User: The target is a DUF4258 domain-containing protein, possibly just one domain of it. Its surface mixes greasy side chains with arginines, lysines and acids. How can an antibody cover the greasy parts without stranding a charge?

Target sequence: MRFTKHAEDKLKLLKEHGFNIPENFVEEVVRSPDFITYEKYGRKAAYRRLDDRLALRVIYEEVGNEIVVVTVMVVRRARYEKNSVR

Starting antibody Fv: VH: QVQLQESGAELMKPGASVKLSCKTSGYDDELDTIEWLKQRPGHGLEWVGEIRLYRGLPKYNEKFKGRATFTADTSSNMAYMQLSSLTTEDSAIYYCARASILYYFAMDYWGQGTSVTVSS VL: DIVMTQSPSSLSVSAGEKVTLSCKSSQSLLGEFRVLPGLAWYQQKPGQAPKLLIYGASTRASGVPDRFTGSGSGTDFTLTISSVQAEDLAVYYCQNLLGILLTFGAGTKLELK

In silico complex, binder last:
Amino acid sequence: MRFTKHAEDKLKLLKEHGFNIPENFVEEVVRSPDFITYEKYGRKAAYRRLDDRLALRVIYEEVGNEIVVVTVMVVRRARYEKNSVR
Amino acid sequence: QVQLQESGAELMKPGASVKLSCKTSGYDDELDTIEWLKQRPGHGLEWVGEIRLYRGLPKYNEKFKGRATFTADTSSNMAYMQLSSLTTEDSAIYYCARASILYYFAMDYWGQGTSVTVSS
Amino acid sequence: DIVMTQSPSSLSVSAGEKVTLSCKSSQSLLGEFRVLPGLAWYQQKPGQAPKLLIYGASTRASGVPDRFTGSGSGTDFTLTISSVQAEDLAVYYCQNLLGILLTFGAGTKLELK
Repeated sequence: MRFTKHAEDKLKLLKEHGFNIPENFVEEVVRSPDFITYEKYGRKAAYRRLDDRLALRVIYEEVGNEIVVVTVMVVRRARYEKNSVR
Repeated sequence: QVQLQESGAELMKPGASVKLSCKTSGYDDELDTIEWLKQRPGHGLEWVGEIRLYRGLPKYNEKFKGRATFTADTSSNMAYMQLSSLTTEDSAIYYCARASILYYFAMDYWGQGTSVTVSS
Repeated sequence: DIVMTQSPSSLSVSAGEKVTLSCKSSQSLLGEFRVLPGLAWYQQKPGQAPKLLIYGASTRASGVPDRFTGSGSGTDFTLTISSVQAEDLAVYYCQNLLGILLTFGAGTKLELK
């Protein structure tokens, strides 16, 4: 599994804005998400709860046998909660 | 850049419903949430809830569940809060505010507030 | 729910004095993936909407004078005004940004003698 420069830059930007998201955790989210959605251009979004309010959204592609992390963002769980049981 | 313009003062009767509006500019749905707050004289600030303007995914403080309804009109960049079954305890100033990941989800821009008065 | 407790409820000082406002949360505001605590400070002048002063417990918002300093971690937080000016007359609120319910302290009213 590898990260694009854009994904790496997003993780650095998140850290500058107060969110420390290790690359190992991003890889874990892709391997074992709370749920996934199907995005444009054959991409997928993996979601993982961070806390009571926030979730991580990881956009990735499958290129041959390799998973490529395209971008990462922190989102409100409101988007996530439409697909969860509560 | 970011601006939030709220609707004008409302004078209401008990049992009525009111719909407040918040016009947004400079809002980014990838980064931002619209928050609604209530401020009664002597009672400080109380969070009513939040909505993603373009995705329309509301979340409510349980205290207001069933009475507060958040909607949006994406063509006009408007957020709305409807509050039903009004009582005198709903007399307050209501704010809309922007919360952004860029400010650690603090509310960095506020509307000017809308006064709602509920009286017999 | 995270309860936010502010003290004192009001404070009267002379211009140029240093003041310290206290905010305590019922639970730690430092989340696992957060570098800074989920705590904000707001200033509300009479007849105006609140204005963001400090986020992440210690980071000044854009345009906020250097005399405003936020500090603390865990559950105990302070807002310090190093030399109070006349325009600093306001109610100051702290806010929890971590819990499901976003809660505010009751506020500290700052007055000049």

Advisor: It has to match shape and charge together, since burying an unpaired charge is costly. All structures and binding outcomes here are computed predictions, not measurements. Numbering is sequential along each chain, and residues without a heavy-chain or light-chain label are the target's. Each design modifies the current lead, and its edits carry forward only if it takes over.

User: What does heavy-chain E30->K + light-chain I100->E do to the starting design?

Advisor: Heavy-chain E30 grazes M73 and R79, while light-chain I100 packs against D52 and makes a backbone hydrogen bond to R53. The pair gives a predicted gain and becomes the current lead. The lysine finds no steady partner, and the new glutamate keeps the backbone bond. Heavy-chain I101 picks up H17 and light-chain F33 picks up P22, so slightly better seating may be responsible.

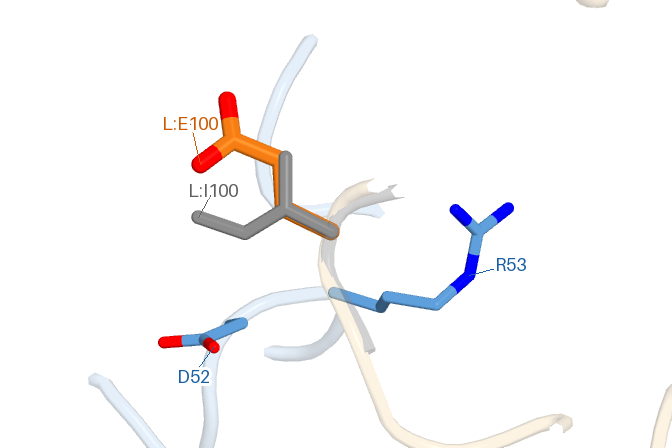
Light-chain I100->E near D52 and R53, with the old side chain gray, the new one orange and target residues blue. In every panel, a dashed line is a polar contact in that particular model; the discussion ignores those that don't recur across predictions.

User: And heavy-chain L57->F + light-chain L102->D?

Advisor: The heavy-chain leucine rests on R79 and K82, the light-chain one on R53. This design comes out behind in the prediction. The phenylalanine adds E81 and the aspartate pairs with R53, but heavy-chain E50 loses its own salt bridge to R53 and heavy-chain T33 its bond to R76. The new bridge may merely displace an existing one.

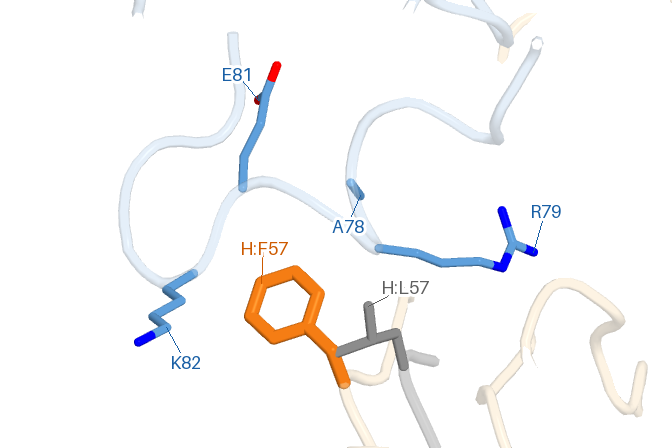
Heavy-chain L57->F near A78, R79, E81 and K82.

User: What about light-chain F33->Y + L36->G?

Advisor: Light-chain F33 bonds backbone to backbone with N20 and lies against I21, P22, F25 and L50; light-chain L36 only brushes G18. The predicted loss is large, and no reliable binding arrangement emerges. A hydroxyl might fit that greasy patch poorly, or glycine might loosen the loop.

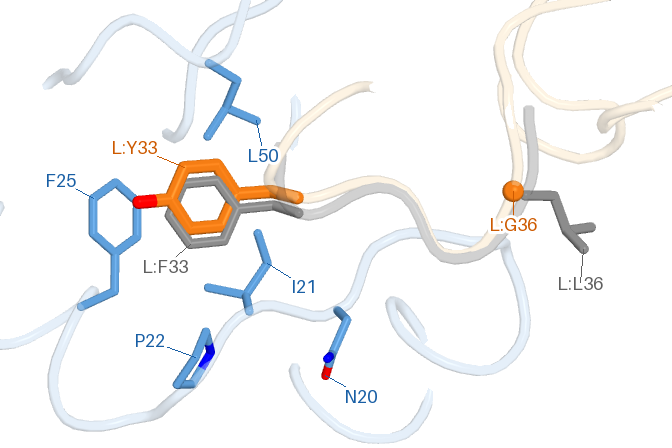
Light-chain F33->Y + L36->G near N20, I21, P22, F25 and L50.

User: How does heavy-chain T33->E + R52->W + light-chain L36->H + L97->W fare?

Advisor: Heavy-chain T33 hydrogen-bonds to R76, and heavy-chain R52 sits near the like-charged R79. The two leucines skim G18 and R53, respectively. These edits are predicted to destabilize the complex severely. The model cannot place the antibody with confidence, so crowding by two tryptophans is only a guess.

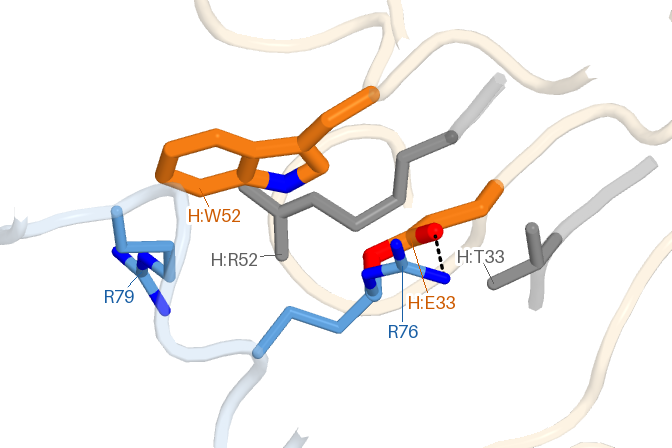
Heavy-chain T33->E + R52->W near R76 and R79.

User: And light-chain L98->E + L102->Y?

Advisor: Light-chain L98 sits at the fringe of D51, D52 and R53, and light-chain L102 leans on R53. The design falls far behind in the prediction, with its placement uncertain. Glutamate could be repelled by the two aspartates, though the bulkier tyrosine could equally be responsible.

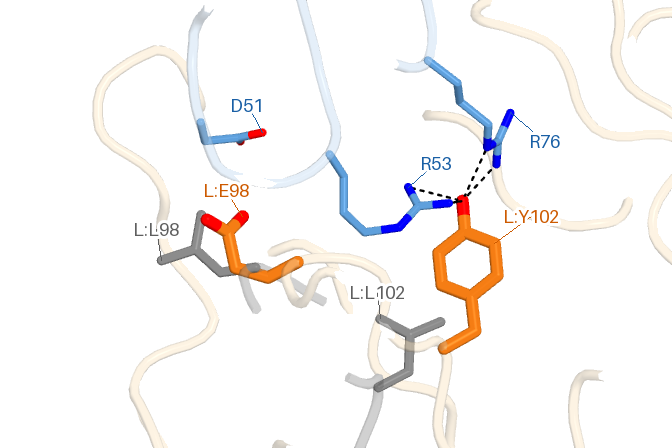
Light-chain L98->E + L102->Y near D51, R53 and R76.

User: What happens with heavy-chain K30->E + R55->Y + light-chain R34->Y + L98->K?

Advisor: Heavy-chain K30 has no steady partner, and heavy-chain R55 faces the like-charged R79. Light-chain R34 packs on F19 and pairs with D51, while light-chain L98 skims D51 through R53. The result is a large predicted gain, making this the current lead.

The antibody shifts. The restored heavy-chain E30 hydrogen-bonds to H6 and T71 and forms a salt bridge with K10, as does heavy-chain D28. Heavy-chain Y55 covers I59 and M73, and heavy-chain R52 now reaches M73 and the V74 backbone. Light-chain Y34 lies on G18 and F19 and bonds to the H17 backbone; light-chain K98 stays peripheral. Trading repulsion for aromatic packing and paired charges probably helps, but no single edit can be credited.

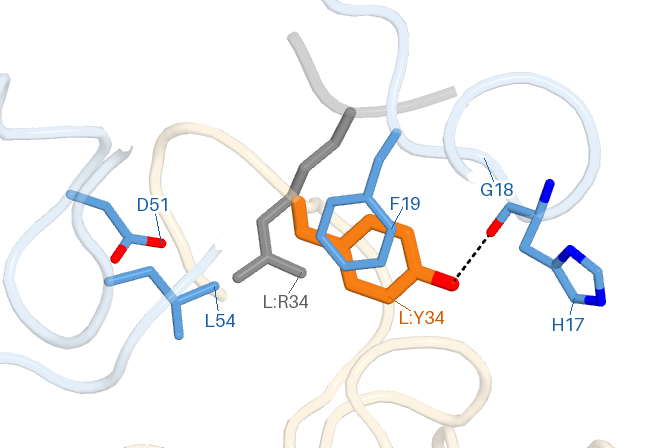
Light-chain R34->Y near H17, G18, F19, D51 and L54.

User: How about heavy-chain I101->V + L102->A + light-chain F33->H + K98->R?

Advisor: Heavy-chain I101 touches L14, F19 and V74, and heavy-chain L102 touches L13 and H17. Light-chain F33 covers F19, I21, L50 and D51, while light-chain K98 hardly engages. The combination is predicted to impair binding greatly. Valine keeps only F19, and alanine only H17. Histidine bonds to the N20 backbone and arginine pairs with D51, but light-chain E32 loses its bridge to R49. The new polar contacts apparently cannot repay the lost hydrophobic cover.

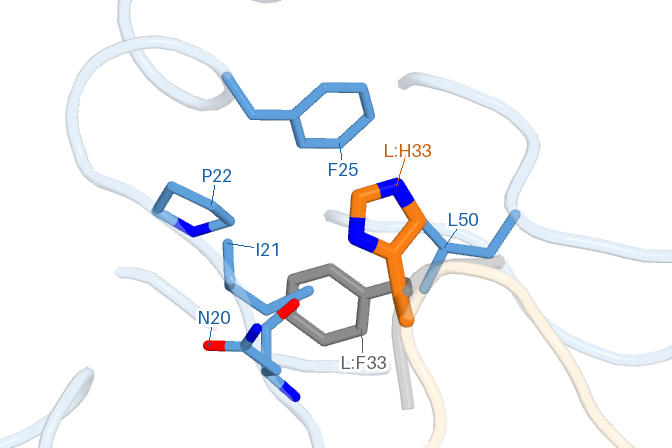
Light-chain F33->H near N20, I21, F25 and L50, with the old binder laid onto the new pose.

User: And heavy-chain D29->M + E35->D?

Advisor: Heavy-chain D29 grazes M73, and heavy-chain E35 forms a salt bridge with R76. A large predicted loss follows, without a dependable structure. Aspartate keeps the charge but is one carbon shorter, so it may fail to reach R76; the methionine's effect cannot be separated.

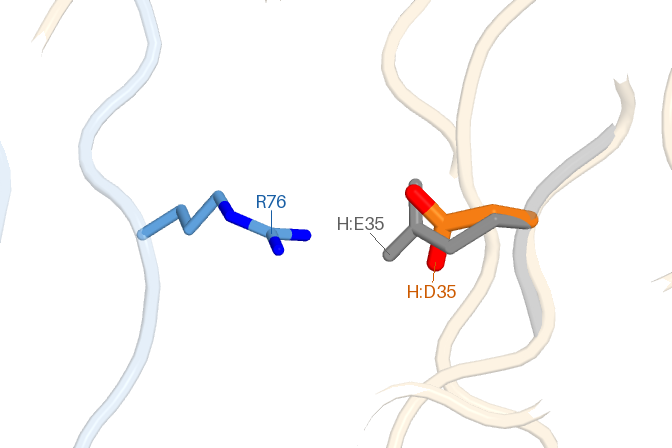
Heavy-chain E35->D near R76, with the variant laid onto the earlier design's pose.

User: What of light-chain V35->P + L36->S?

Advisor: Neither old residue holds a steady contact. The pair is predicted to stabilize the complex and becomes the current lead. Proline settles on F19, which heavy-chain I101 releases, and light-chain L102 gains R76. Serine has no steady partner. Proline may stiffen the loop in a useful shape, while serine may suit an exposed spot better than leucine.

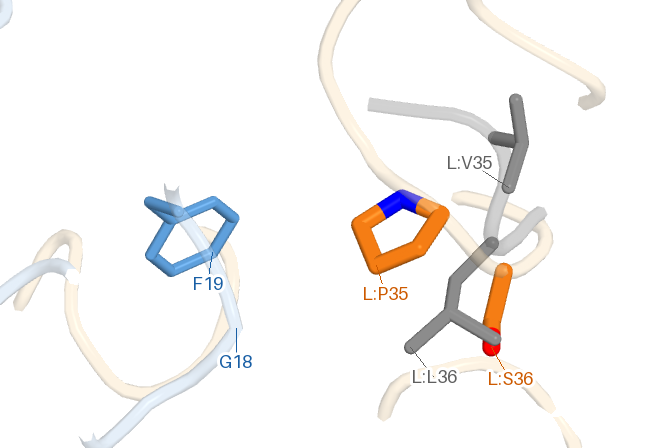
Light-chain V35->P + L36->S near G18 and F19.

User: What does heavy-chain R52->F + light-chain F33->I do?

Advisor: Heavy-chain R52 packs on M73 and bonds to the V74 backbone; light-chain F33 now spans F19, I21, L50, L54 and V74. This design comes out far behind in the prediction. The new phenylalanine meets V75 and R76 but lacks that hydrogen bond, and isoleucine retains only L50. Hydrophobicity alone seems a poor substitute for fit.

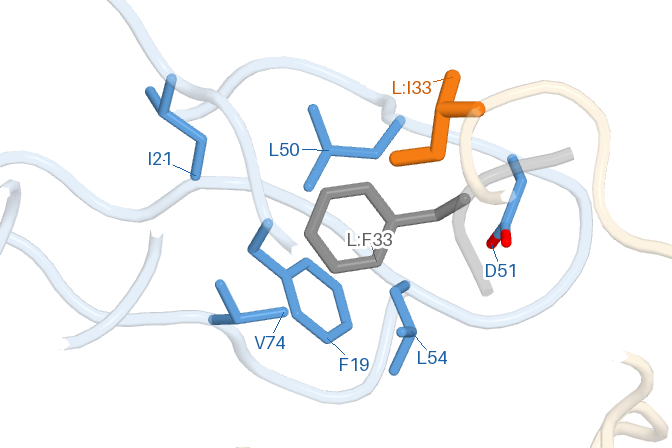
Light-chain F33->I near F19, I21, L50, L54 and V74.

User: And heavy-chain K59->I + light-chain E100->K?

Advisor: Heavy-chain K59 rests against R77, and light-chain E100 against R53 and A78. Predicted binding is about unchanged, so the current lead stays. Isoleucine meets R76 and A78, and the new lysine still lies on R53. Neither old residue makes a salt bridge, which may explain the tolerance.

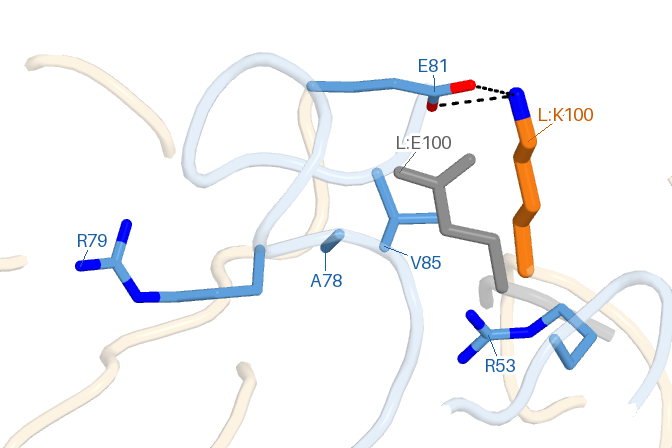
Light-chain E100->K near R53, A78 and R79.

User: How does heavy-chain E30->N + E35->R + R52->I + L57->Y turn out?

Advisor: In that order, the old residues engage H6, K10, T71 and M73; R76; M73 and V74; and R57. The edits are predicted to destabilize the complex badly, leaving no trustworthy arrangement. Removing two salt-bridging acids and putting an arginine near R76 is a plausible cause.

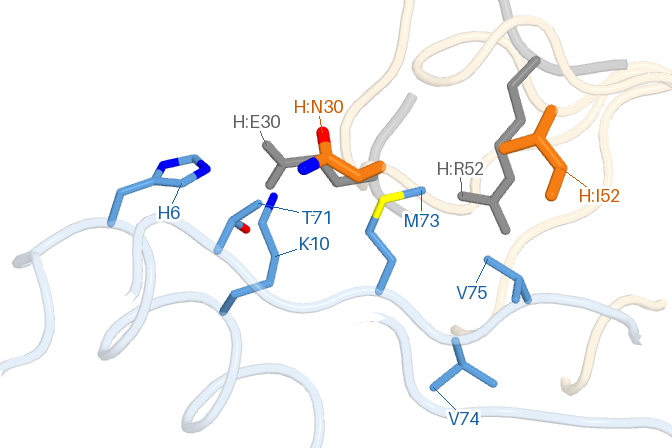
Heavy-chain E30->N + R52->I near H6, K10, T71, M73 and V74, with the variant laid onto the earlier design's pose.

User: What about heavy-chain F105->Y + light-chain Y34->F?

Advisor: Both rings touch L54, and light-chain Y34 also touches F19. The prediction is essentially level, and the edits are not kept. Both new rings preserve that packing. Heavy-chain Y105 adds R76 and bonds to the V74 backbone as heavy-chain R52 lets go of it. The rings seem to matter more than their hydroxyls.

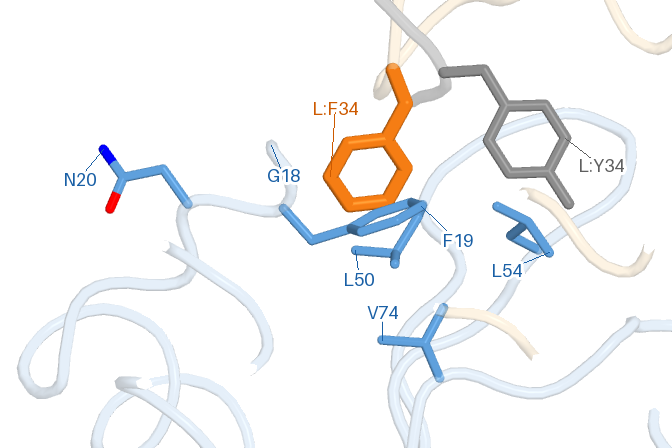
Light-chain Y34->F near F19, L50, L54 and V74.

User: And heavy-chain D29->T + R52->P + light-chain K98->R + G99->V?

Advisor: Heavy-chain D29 brushes M73, heavy-chain R52 holds M73 and V74, and both light-chain residues skim R53. Here there is a large predicted loss. The antibody shifts, threonine and proline find no steady partners, and heavy-chain E30 loses packing on K10 and M73. Valine meets R53, while the new arginine pairs with D52 but sits close to R53's positive charge. Disturbing the heavy-chain contacts probably outweighs these additions.

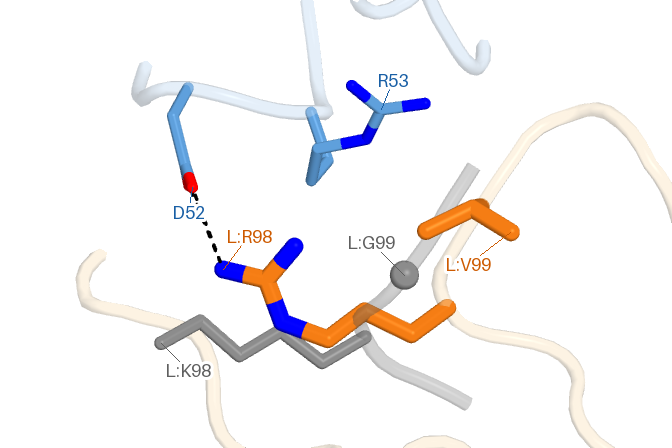
Light-chain K98->R + G99->V near D52 and R53.

User: What comes of heavy-chain L31->D + light-chain F33->L?

Advisor: Heavy-chain L31 lies on K10 and L13, and light-chain F33 fills the patch around F19 and L50. Binding is predicted to be strongly impaired. The antibody moves, placing the aspartate by V75 and Y80 and breaking heavy-chain D28's bridge to K10. The new leucine reaches only L50 and D51. Both edits likely weaken hydrophobic anchoring.

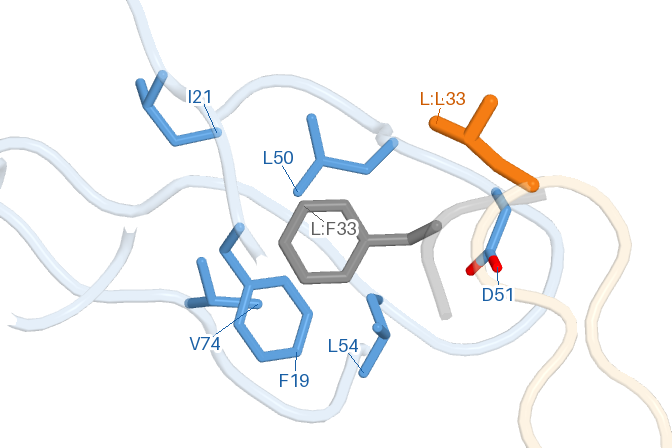
Light-chain F33->L near F19, I21, L50, D51 and L54.

User: And heavy-chain D28->N + light-chain L102->V?

Advisor: Heavy-chain D28 pairs with K10, and light-chain L102 packs against R76. The design comes out behind in the prediction. Asparagine has no steady contact and valine scarcely reaches R76, suggesting a cost from lost charge, lost length or both.

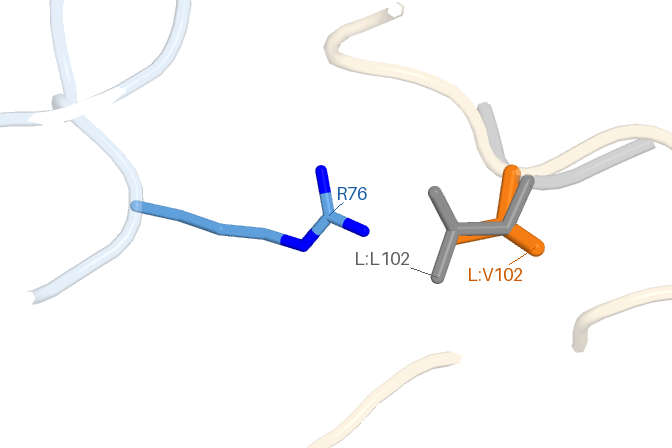
Light-chain L102->V near R76.

User: What about heavy-chain E30->R + L102->M?

Advisor: The glutamate bonds to H6, K10 and T71, and the leucine covers L13 and H17. The predicted loss is large, with no credible placement. Arginine would face K10, which may be the problem. Lysine was tolerated here earlier, but before the antibody shifted toward K10.

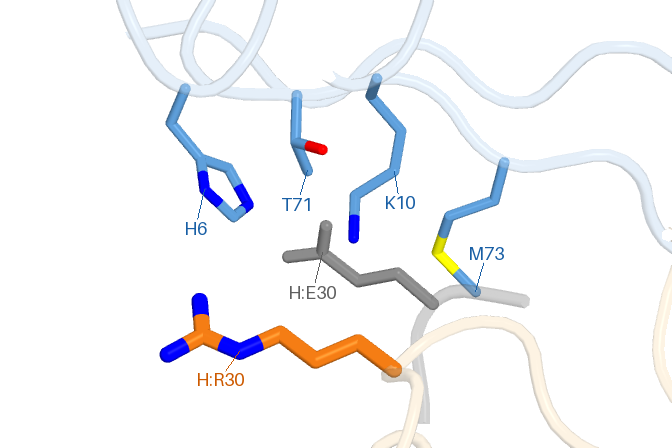
Heavy-chain E30->R near H6, K10, T71 and M73, with the variant laid onto the earlier design's pose.

User: And heavy-chain L31->V + Y55->W + light-chain E32->R + G99->Q?

Advisor: Heavy-chain L31 touches K10 and L13, and heavy-chain Y55 touches I59 and M73. Light-chain E32 pairs with R49, and light-chain G99 grazes R53. This set lands far behind in the prediction. Tryptophan keeps the packing and adds R57, but valine, arginine and glutamine make only glancing contacts. Losing the R49 bridge and the leucine's reach probably contributes.

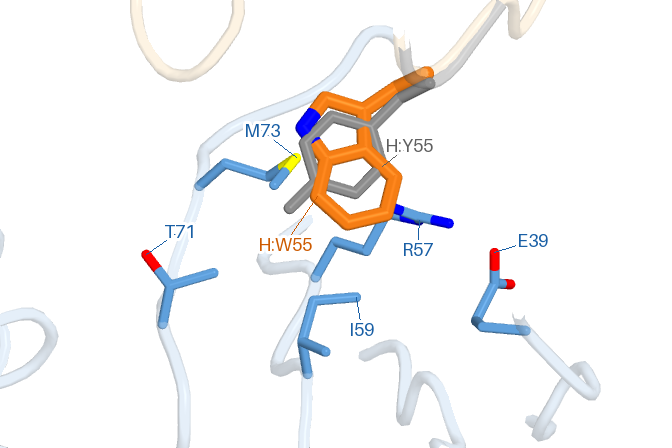
Heavy-chain Y55->W near E39, R57, I59, T71 and M73.

User: Which design is best overall, and what does this target want?

Advisor: The best carries heavy-chain R55->Y + light-chain R34->Y + V35->P + L36->S + L98->K + I100->E, with heavy-chain E30 restored. It has a confidently modelled interface and a large predicted gain over the start.

Final sequence: VH: QVQLQESGAELMKPGASVKLSCKTSGYDDELDTIEWLKQRPGHGLEWVGEIRLYYGLPKYNEKFKGRATFTADTSSNMAYMQLSSLTTEDSAIYYCARASILYYFAMDYWGQGTSVTVSS VL: DIVMTQSPSSLSVSAGEKVTLSCKSSQSLLGEFYPSPGLAWYQQKPGQAPKLLIYGASTRASGVPDRFTGSGSGTDFTLTISSVQAEDLAVYYCQNLKGELLTFGAGTKLELK

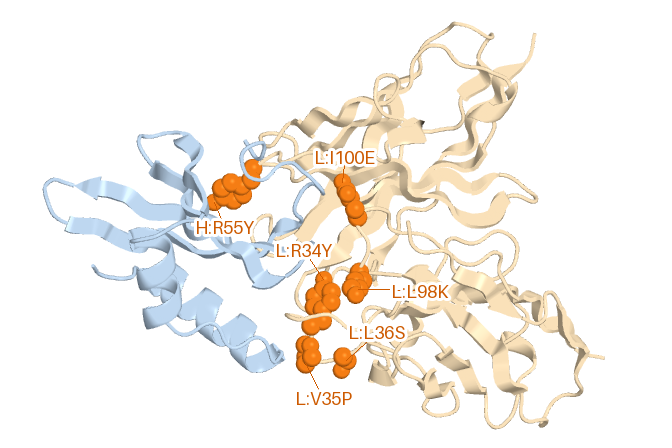
The final complex, with the target pale blue, the binder pale orange and side chains that differ from the start as orange spheres.

The predictions favor a hydrophobic center edged by acids. Around F19, L50 and L54, they favor light-chain F33 and P35, with aromatic rings at light-chain 34 and heavy-chain 105. Heavy-chain L31, I101 and L102 supply aliphatic packing, heavy-chain Y55 covers I59 and M73, and heavy-chain R52 bonds to the V74 backbone. Acids answer the target's positive charges: heavy-chain D28 and E30 at K10, heavy-chain E35 and E50 at R76, and light-chain E32 at R49.

Heavy-chain 59 and light-chain 100 appear tolerant. The predictions disfavor shrinking the packing residues, neutralizing or reversing the paired acids, and replacing light-chain F33 or heavy-chain R52. Because every design combines edits, these preferences for individual positions remain inferences.